# Mutating a nanobody against a bacterial N-acetyltransferase

The target is a bacterial N-acetyltransferase, or possibly one domain of it: MSEHVLKHNQKENKYEFHIDGHIAYITYDNQDGVLHLTHTIVPDALAGKGLAKKLTIAVMNEIELQGLKVQPQCSYIVAFMEKNPEYQHLQG

The starting binder is this nanobody, numbered sequentially along its chain: QLQLVESGGGLVQAGGSMRLSCAASGTLTTIGMGWHRQAPGKQRELVAKIFNDVTMYDDSVKGRFTISRDNTKNTVYLQMNSLKVEDTAVYYCAAQVRGPRLEAYWGQGTQVTVSS

Structure prediction before any mutation:
């Protein structure tokens, strides 16, 4: 099953996938409605599953649905937005 | 354009189960679909949503409700198990379409009433 549950950890400014007792996550700083995406972390136990891309897509879609903007600071997300032009309108 | 039609609501006893359906018609591609609910005198709140292969749930329904999507029918479902009286509300299907600004499309709502 490729289906994942996205959790929004508002207290720690993270978006998380919880899989098999491990957490893949993206951290952010919210600066006046622009989410500065600072780190993308996939634990080694979850490696090889394409989770960094899946998590980034889930987070970008959620940010769009909330009417927010992003500033990519993590190198993974910078490259992601260059490769996926449908998300470039979110850059603020 | 996009039209959303909910079905499946009604009266159910506490502890029971119910399945809601929402069919989308039209040619617009949605980036996400989900369910919201509004109890009398309360604000409309998210219940569950699905976008691509990712789901999100409100904490009050986690473990009891399951959202799913049938891409071949442009239909989203909400399976509601272990229903409680506090789940009583009008349930609205919602869809989001990608564009220059956020646009949400809403269904007409379907009443779910859970009796004790």
């Amino acid at each position: 099953m490729s289906e994942h549950v996205l959790k929004h950890n508002q207290k720690e400014n993270k978006y998380e996938f919880h899989i098999d007792g491990h957490i893949a996550y993206i951290t952010y700083d919210n600066q006046d409605g622009v989410l500065h995406l600072t780190h993308t972390i996939v634990p080694d136990a979850l490696a090889g599953k394409g989770l960094a891309k899946k998590l980034t897509i889930a987070v970008m879609n959620e940010i769009e649905l909330q009417g927010l903007k992003v500033q990519p600071q993590c190198s993974y997300i910078v490259a992601f937005m260059e490769k996926n032009p449908e998300y470039q309108h979110l850059q603020g | 354009q996009l039209q959303l039609v909910e079905s499946g609501g009604g009266l159910v006893q506490a502890g029971g189960s119910m399945r809601l359906s929402c069919a989308a018609s039209g040619t617009l591609t949605t980036i996400g679909m989900g369910w919201h609910r509004q109890a009398p005198g309360k604000q409309r709140e998210l219940v569950a949503k699905i976008f691509n292969d990712v789901t999100m749930y409100d904490d009050s329904v986690k473990g009891r409700f399951t959202i799913s999507r049938d891409n071949t029918k442009n239909t989203v479902y909400l399976q509601m198990n272990s229903l409680k009286v506090e789940d009583t509300a009008v349930y609205y299907c919602a869809a989001q379409v990608r564009g220059p600004r956020l646009e949400a499309y809403w269904g007409q709502g379907t009443q779910v009433t859970v009796s004790s």

All structures and effects on binding here are computed predictions, presumably reasonable but not measured.

## T55E+L102F

Will the target be bound less tightly after T55E+L102F? Yes, less tightly, the prediction says, so the starting design remains the incumbent.

Binder T55, in CDR2, rests against target E3 and forms backbone hydrogen bonds with target H4 and L6. Binder L102, in CDR3, lies against target E64 and L65. The variant cannot be placed reliably. Repulsion from E3 or crowding by phenylalanine could be responsible, but this step cannot separate them.

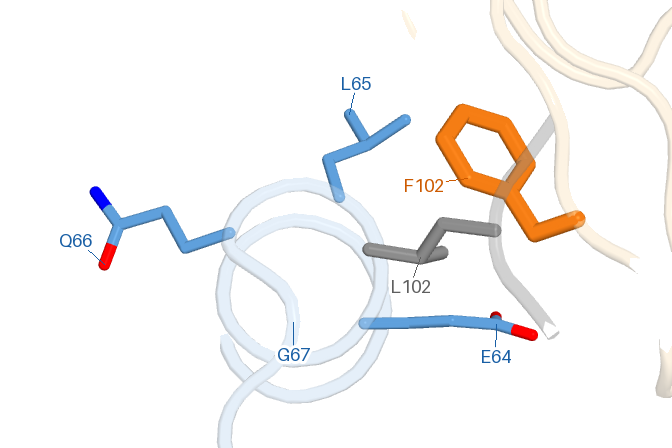
L102F overlaid on the earlier pose, with the old side chain gray, the new one orange, and target E64, L65, Q66 and G67 blue. These views use one predicted model apiece and draw its polar contacts as dashes; a bond that most other predictions lack is treated as absent in the text.

## N52Y

Would N52Y hurt how this binder sticks to the target? Yes, it is predicted to hurt, and the incumbent stays.

Binder N52, in CDR2, only grazes target I57. With tyrosine, no convincing arrangement of the complex emerges, perhaps because the ring is too bulky here.

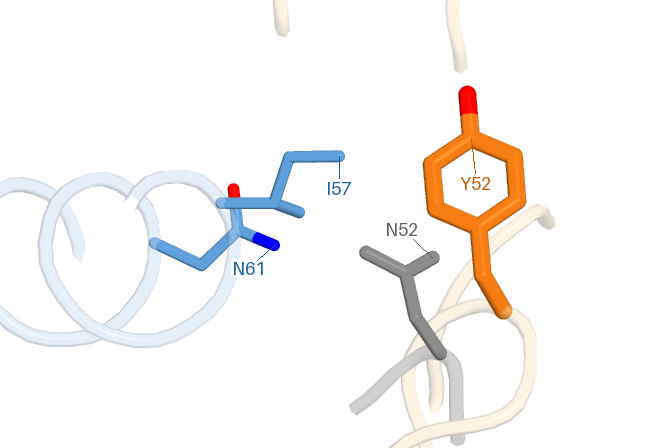
N52Y beside target I57 and N61.

## M56F

Briefly: what does M56F do to binding? It is expected to impair it, so methionine stays.

Binder M56, in CDR2, nestles against target L6 and E62, whereas the variant's position is uncertain. A flexible chain may fit between the target's strand and helix more easily than a rigid ring.

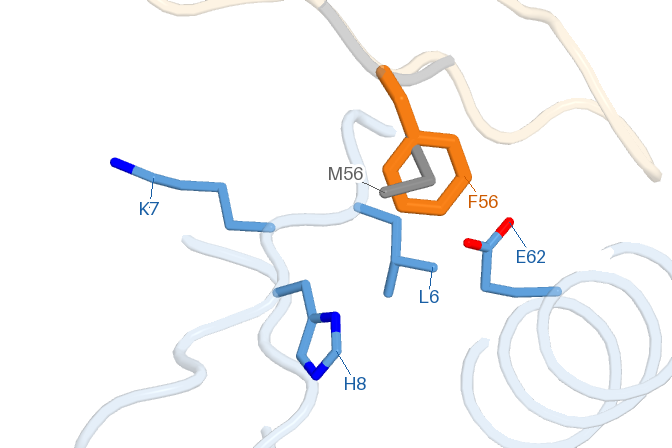
M56F overlaid on the earlier pose, near target L6, K7, H8 and E62.

## V54T

Does V54T favour or disfavour binding to the target? It disfavours binding in the model and is dropped.

Binder V54, in CDR2, sits among target H4, L6, F17 and A58. Threonine has nearly the same shape, yet yields no dependable pose. Its hydroxyl is probably costly to bury in this largely nonpolar patch.

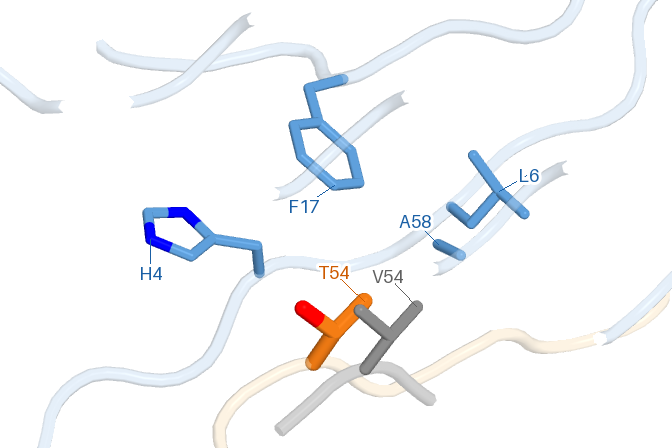
V54T among target H4, L6, F17 and A58.

## N52R

If N52R goes into the binder, is the complex more or less stable? Less stable, by prediction, and the incumbent stands.

Binder N52 has only its faint contact with target I57 to lose, yet arginine leaves the docking unresolved. As with tyrosine, size may be the difficulty.

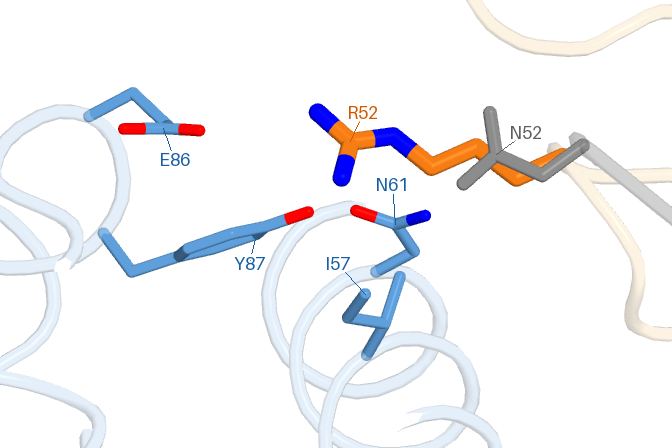
N52R overlaid on the earlier pose, near target I57, N61, E86 and Y87.

## F51E+M56L

Is the F51E+M56L variant a weaker or stronger partner for the target? Weaker, it appears from the model, and neither mutation is kept.

In the incumbent's CDR2, F51 leans on target A58, and M56 on target L6 and E62. The variant has no trustworthy placement. Either a new negative charge near an acidic helix face or leucine's branching could explain the loss.

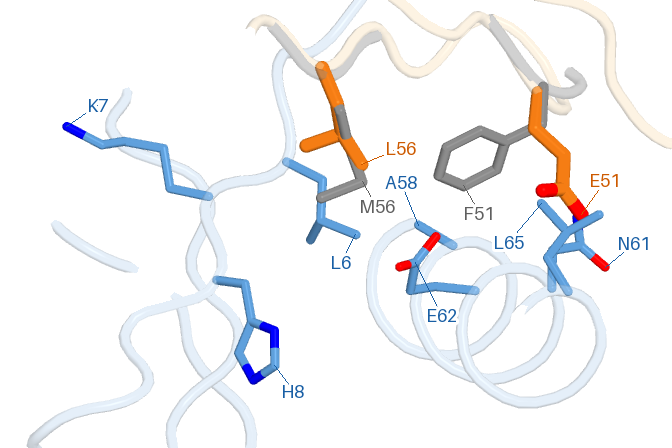
F51E+M56L overlaid on the earlier pose, with target residues including L6, A58, E62 and L65.

## F51I+T55I

Will the target be bound less tightly after F51I+T55I? No, far more tightly, according to the prediction, and this variant becomes the incumbent.

Binder I55 keeps the backbone hydrogen bonds to target H4 and L6 and the contact with E3, and now also meets target V5. Binder I51 gives up target A58 and merely brushes N61 and L65, while binder D53 loses target S2. Isoleucine suits strand pairing and offers V5 a nonpolar neighbour, a plausible source of the gain, although neither mutation is tested alone.

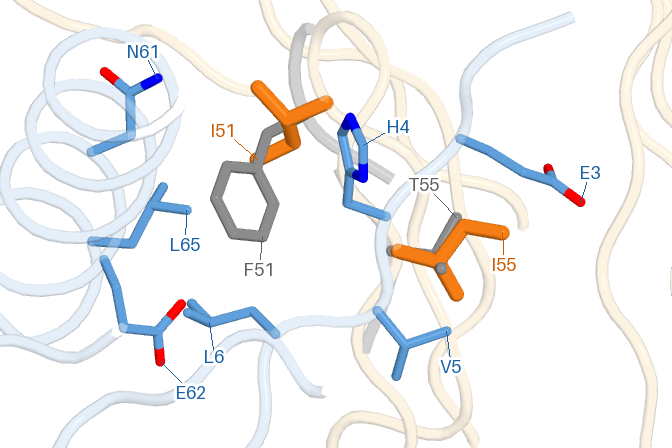
F51I+T55I with target E3, H4, V5, L6, N61, E62 and L65.

## E103R

Would E103R hurt how this binder sticks to the target? No, it is actually predicted to help, and it is carried forward.

Neither glutamate nor arginine at this CDR3 position touches the target consistently, so contacts do not explain the result. Longer-range attraction to the acidic target is one possibility.

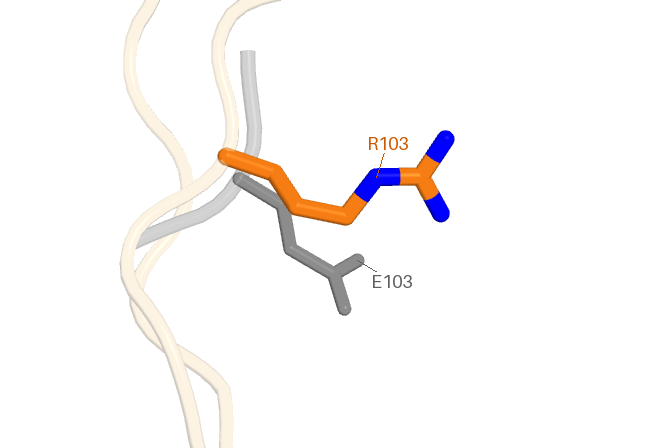
E103R, with no target residue close enough to be drawn.

## D53G

Briefly: what does D53G do to binding? It has about no computed effect, so the incumbent keeps aspartate.

Binder D53, in CDR2, forms a backbone hydrogen bond with target H4, and glycine does the same. That bond needs no side chain, which probably explains the tolerance.

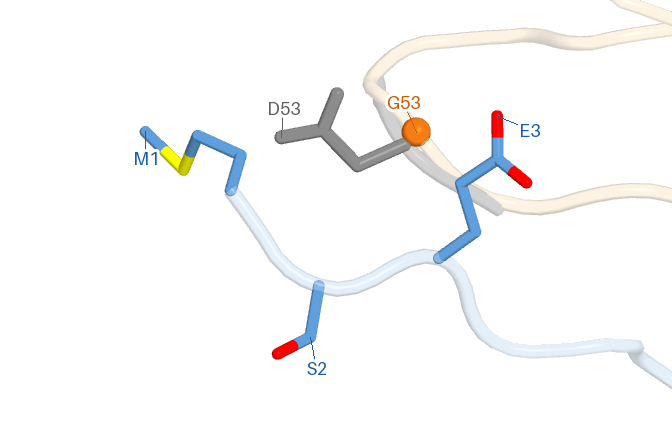
D53G beside target M1, S2 and E3.

## R98N+R101N

Does R98N+R101N favour or disfavour binding? It strongly disfavours predicted binding, and both arginines stay.

In the binder's CDR3, R98 forms a hydrogen bond with target N61 and a salt bridge with E64, while R101 rests on target H89. The variant finds no clear pose. Asparagine lacks arginine's reach and charge, though each mutation's share of the loss is unknown.

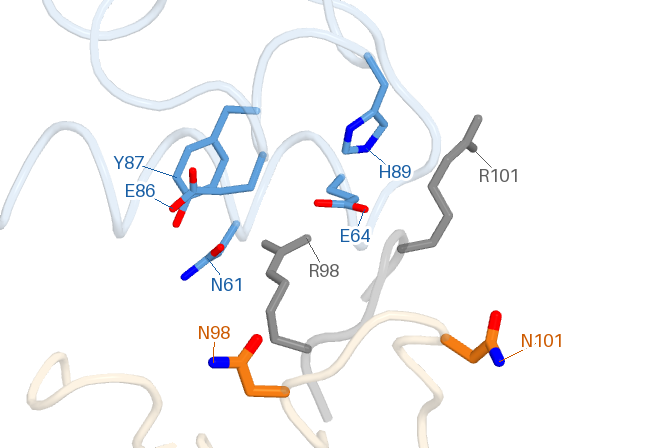
R98N+R101N overlaid on the earlier pose, near target N61, E64, E86, Y87 and H89.

## N52Q

If N52Q goes into the binder, is the complex more or less stable? More stable, as modelled, and the mutation joins the incumbent.

Binder N52 only skims target I57 and N61, but Q52 forms a hydrogen bond with N61. An extra methylene seems to bring the amide within reach without the bulk of tyrosine or arginine.

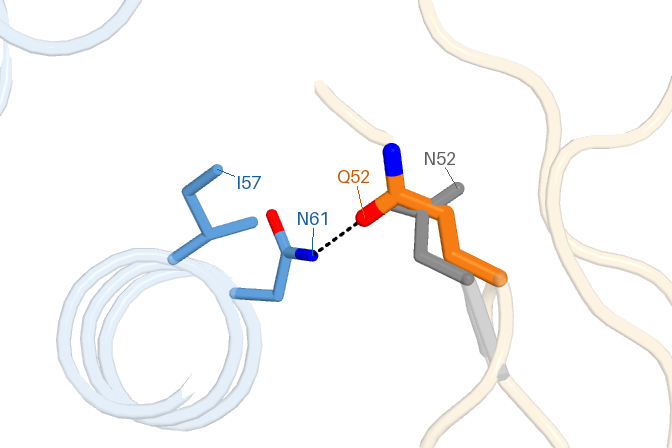
N52Q beside target I57 and N61.

## Q96I

Is the Q96I variant a weaker or stronger partner? Much weaker, the prediction suggests, and it is set aside.

Binder Q96, in CDR3, lies against target L65. Isoleucine also touches N61 and E64, but the binder shifts. Its L102 gains contact with target E86 and Y87, and its A104 with E64. Meanwhile binder Q52, V54 and I55 lose target N61, A58 and V5, respectively. The CDR3 gains apparently fail to repay the CDR2 losses.

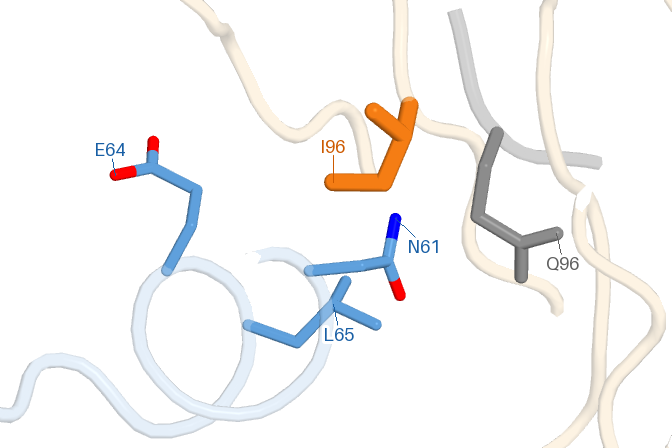
Q96I beside target N61, E64 and L65.

## P100H

Will the target be bound less tightly after P100H? Yes, far less tightly in the model, so proline stays.

Binder P100 hardly reaches target E64 and H89, and the variant cannot be docked with confidence. Contacts explain little here, but proline's rigidity may hold CDR3 in shape.

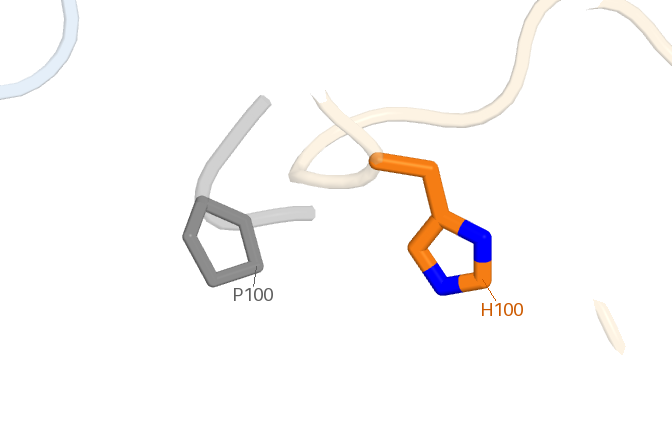
P100H overlaid on the earlier pose, with no target residue near enough to be drawn.

## R98Q

Would R98Q hurt how this binder sticks? Yes, it is predicted to hurt badly, and the incumbent holds.

Glutamine trades arginine's bonds to target N61 and E64 for a hydrogen bond to target E86. The pose moves, bringing binder H36 and L46 onto target E62, and binder I51 onto N61. Binder Q52, D53 and V54 lose target N61, H4 and A58, respectively. This suggests that R98 helps to position the whole interface.

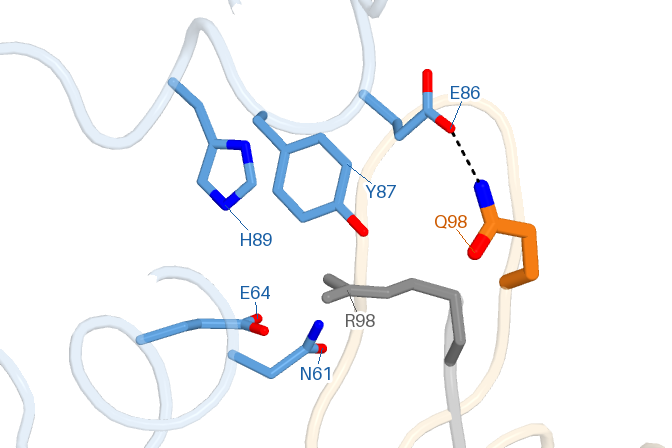
R98Q with target N61, E64, E86, Y87 and H89.

## Q96Y

Briefly: what does Q96Y do to binding? It improves predicted binding, giving a new incumbent.

Like glutamine, binder Y96 rests on target L65, and its broad ring may cover the leucine better. The gain comes even though binder Q52 loses its hydrogen bond to target N61 and binder V54 loses target L6.

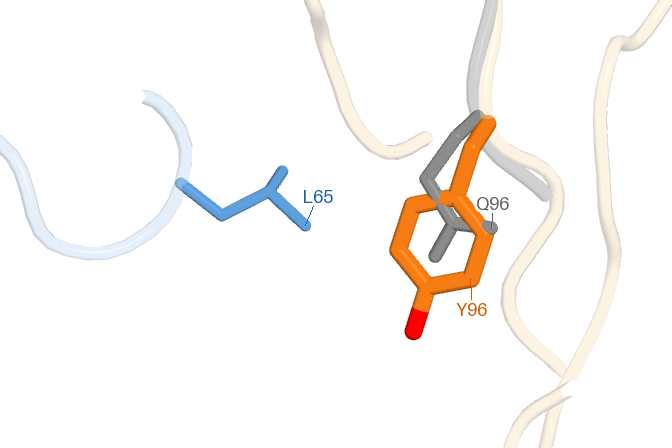
Q96Y beside target L65.

## Y96R

Does Y96R favour or disfavour binding? It is computed to disfavour binding heavily, and tyrosine is retained.

Replacing the ring that lies on target L65 leaves the binder without a credible pose. A flexible, charged side chain is probably a poor cover for that leucine.

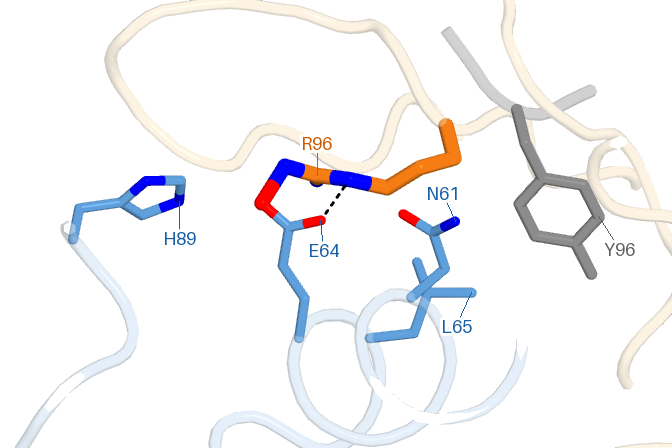
Y96R with target N61, E64, L65 and H89.

## Y96P

If Y96P goes into the binder, is the complex more or less stable? Far less stable, the model indicates, so the incumbent is unchanged.

Proline still touches target L65, and binder K49, I51 and Y57 gain contacts with target L65, N61 and V5, respectively. However, the binder's framework R69 loses its salt bridge to target E3, and binder R101 and L102 lose target H89 and N61. Proline may distort the base of CDR3.

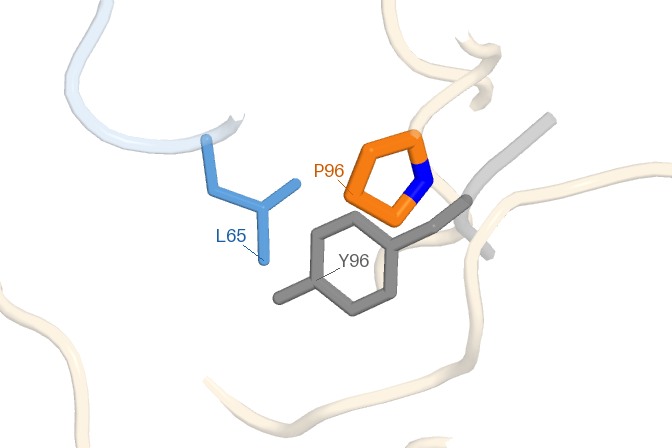
Y96P beside target L65, with the old binder overlaid on the new pose.

## What this target wants from a binder

The best design carries F51I+N52Q+T55I+Q96Y+E103R and is predicted to bind far better than the start, with a confidently modelled interface: QLQLVESGGGLVQAGGSMRLSCAASGTLTTIGMGWHRQAPGKQRELVAKIIQDVIMYDDSVKGRFTISRDNTKNTVYLQMNSLKVEDTAVYYCAAYVRGPRLRAYWGQGTQVTVSS

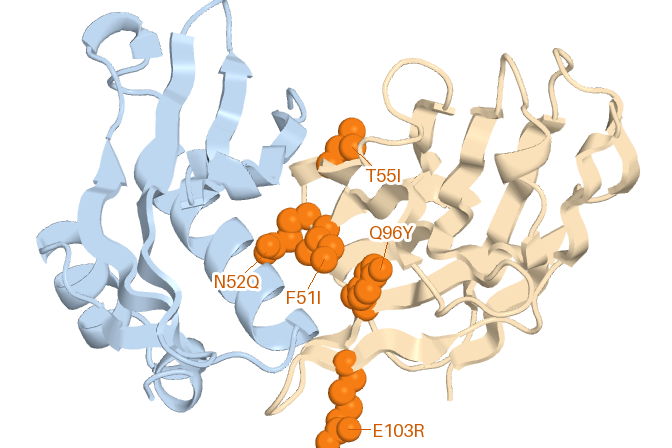
The final complex, with the target pale blue, the binder pale orange, and side chains that differ from the start as orange spheres.

The predictions favour a CDR2 whose backbone pairs with target H4 and L6 through binder positions 53 and 55. Nonpolar side chains support that pairing: binder V54 on target F17 and A58, I55 on target E3 and V5, and flexible M56 on target E62. Glutamine is the best residue tried at binder position 52, although its hydrogen bond does not persist.

Along the target's helix, they favour positive charges opposite the acids, with binder K49 at target E62 and especially R98 at target E64 and N61. Binder Y96 and L102 supply aromatic and aliphatic cover for target L65. Elsewhere, binder R101 rests on target H89, and binder R69 and D53 form salt bridges with target E3 and K54, although glycine at 53 is tolerated in an earlier incumbent. Arginine is preferred to glutamate at binder position 103 without any steady contact.

In the binder, the predictions argue against tyrosine or arginine at 52, threonine at 54, phenylalanine at 56, and isoleucine, arginine or proline at 96, and against giving up R98 or P100. They also disfavour new contacts that come at the price of shifting CDR2 away from its partners.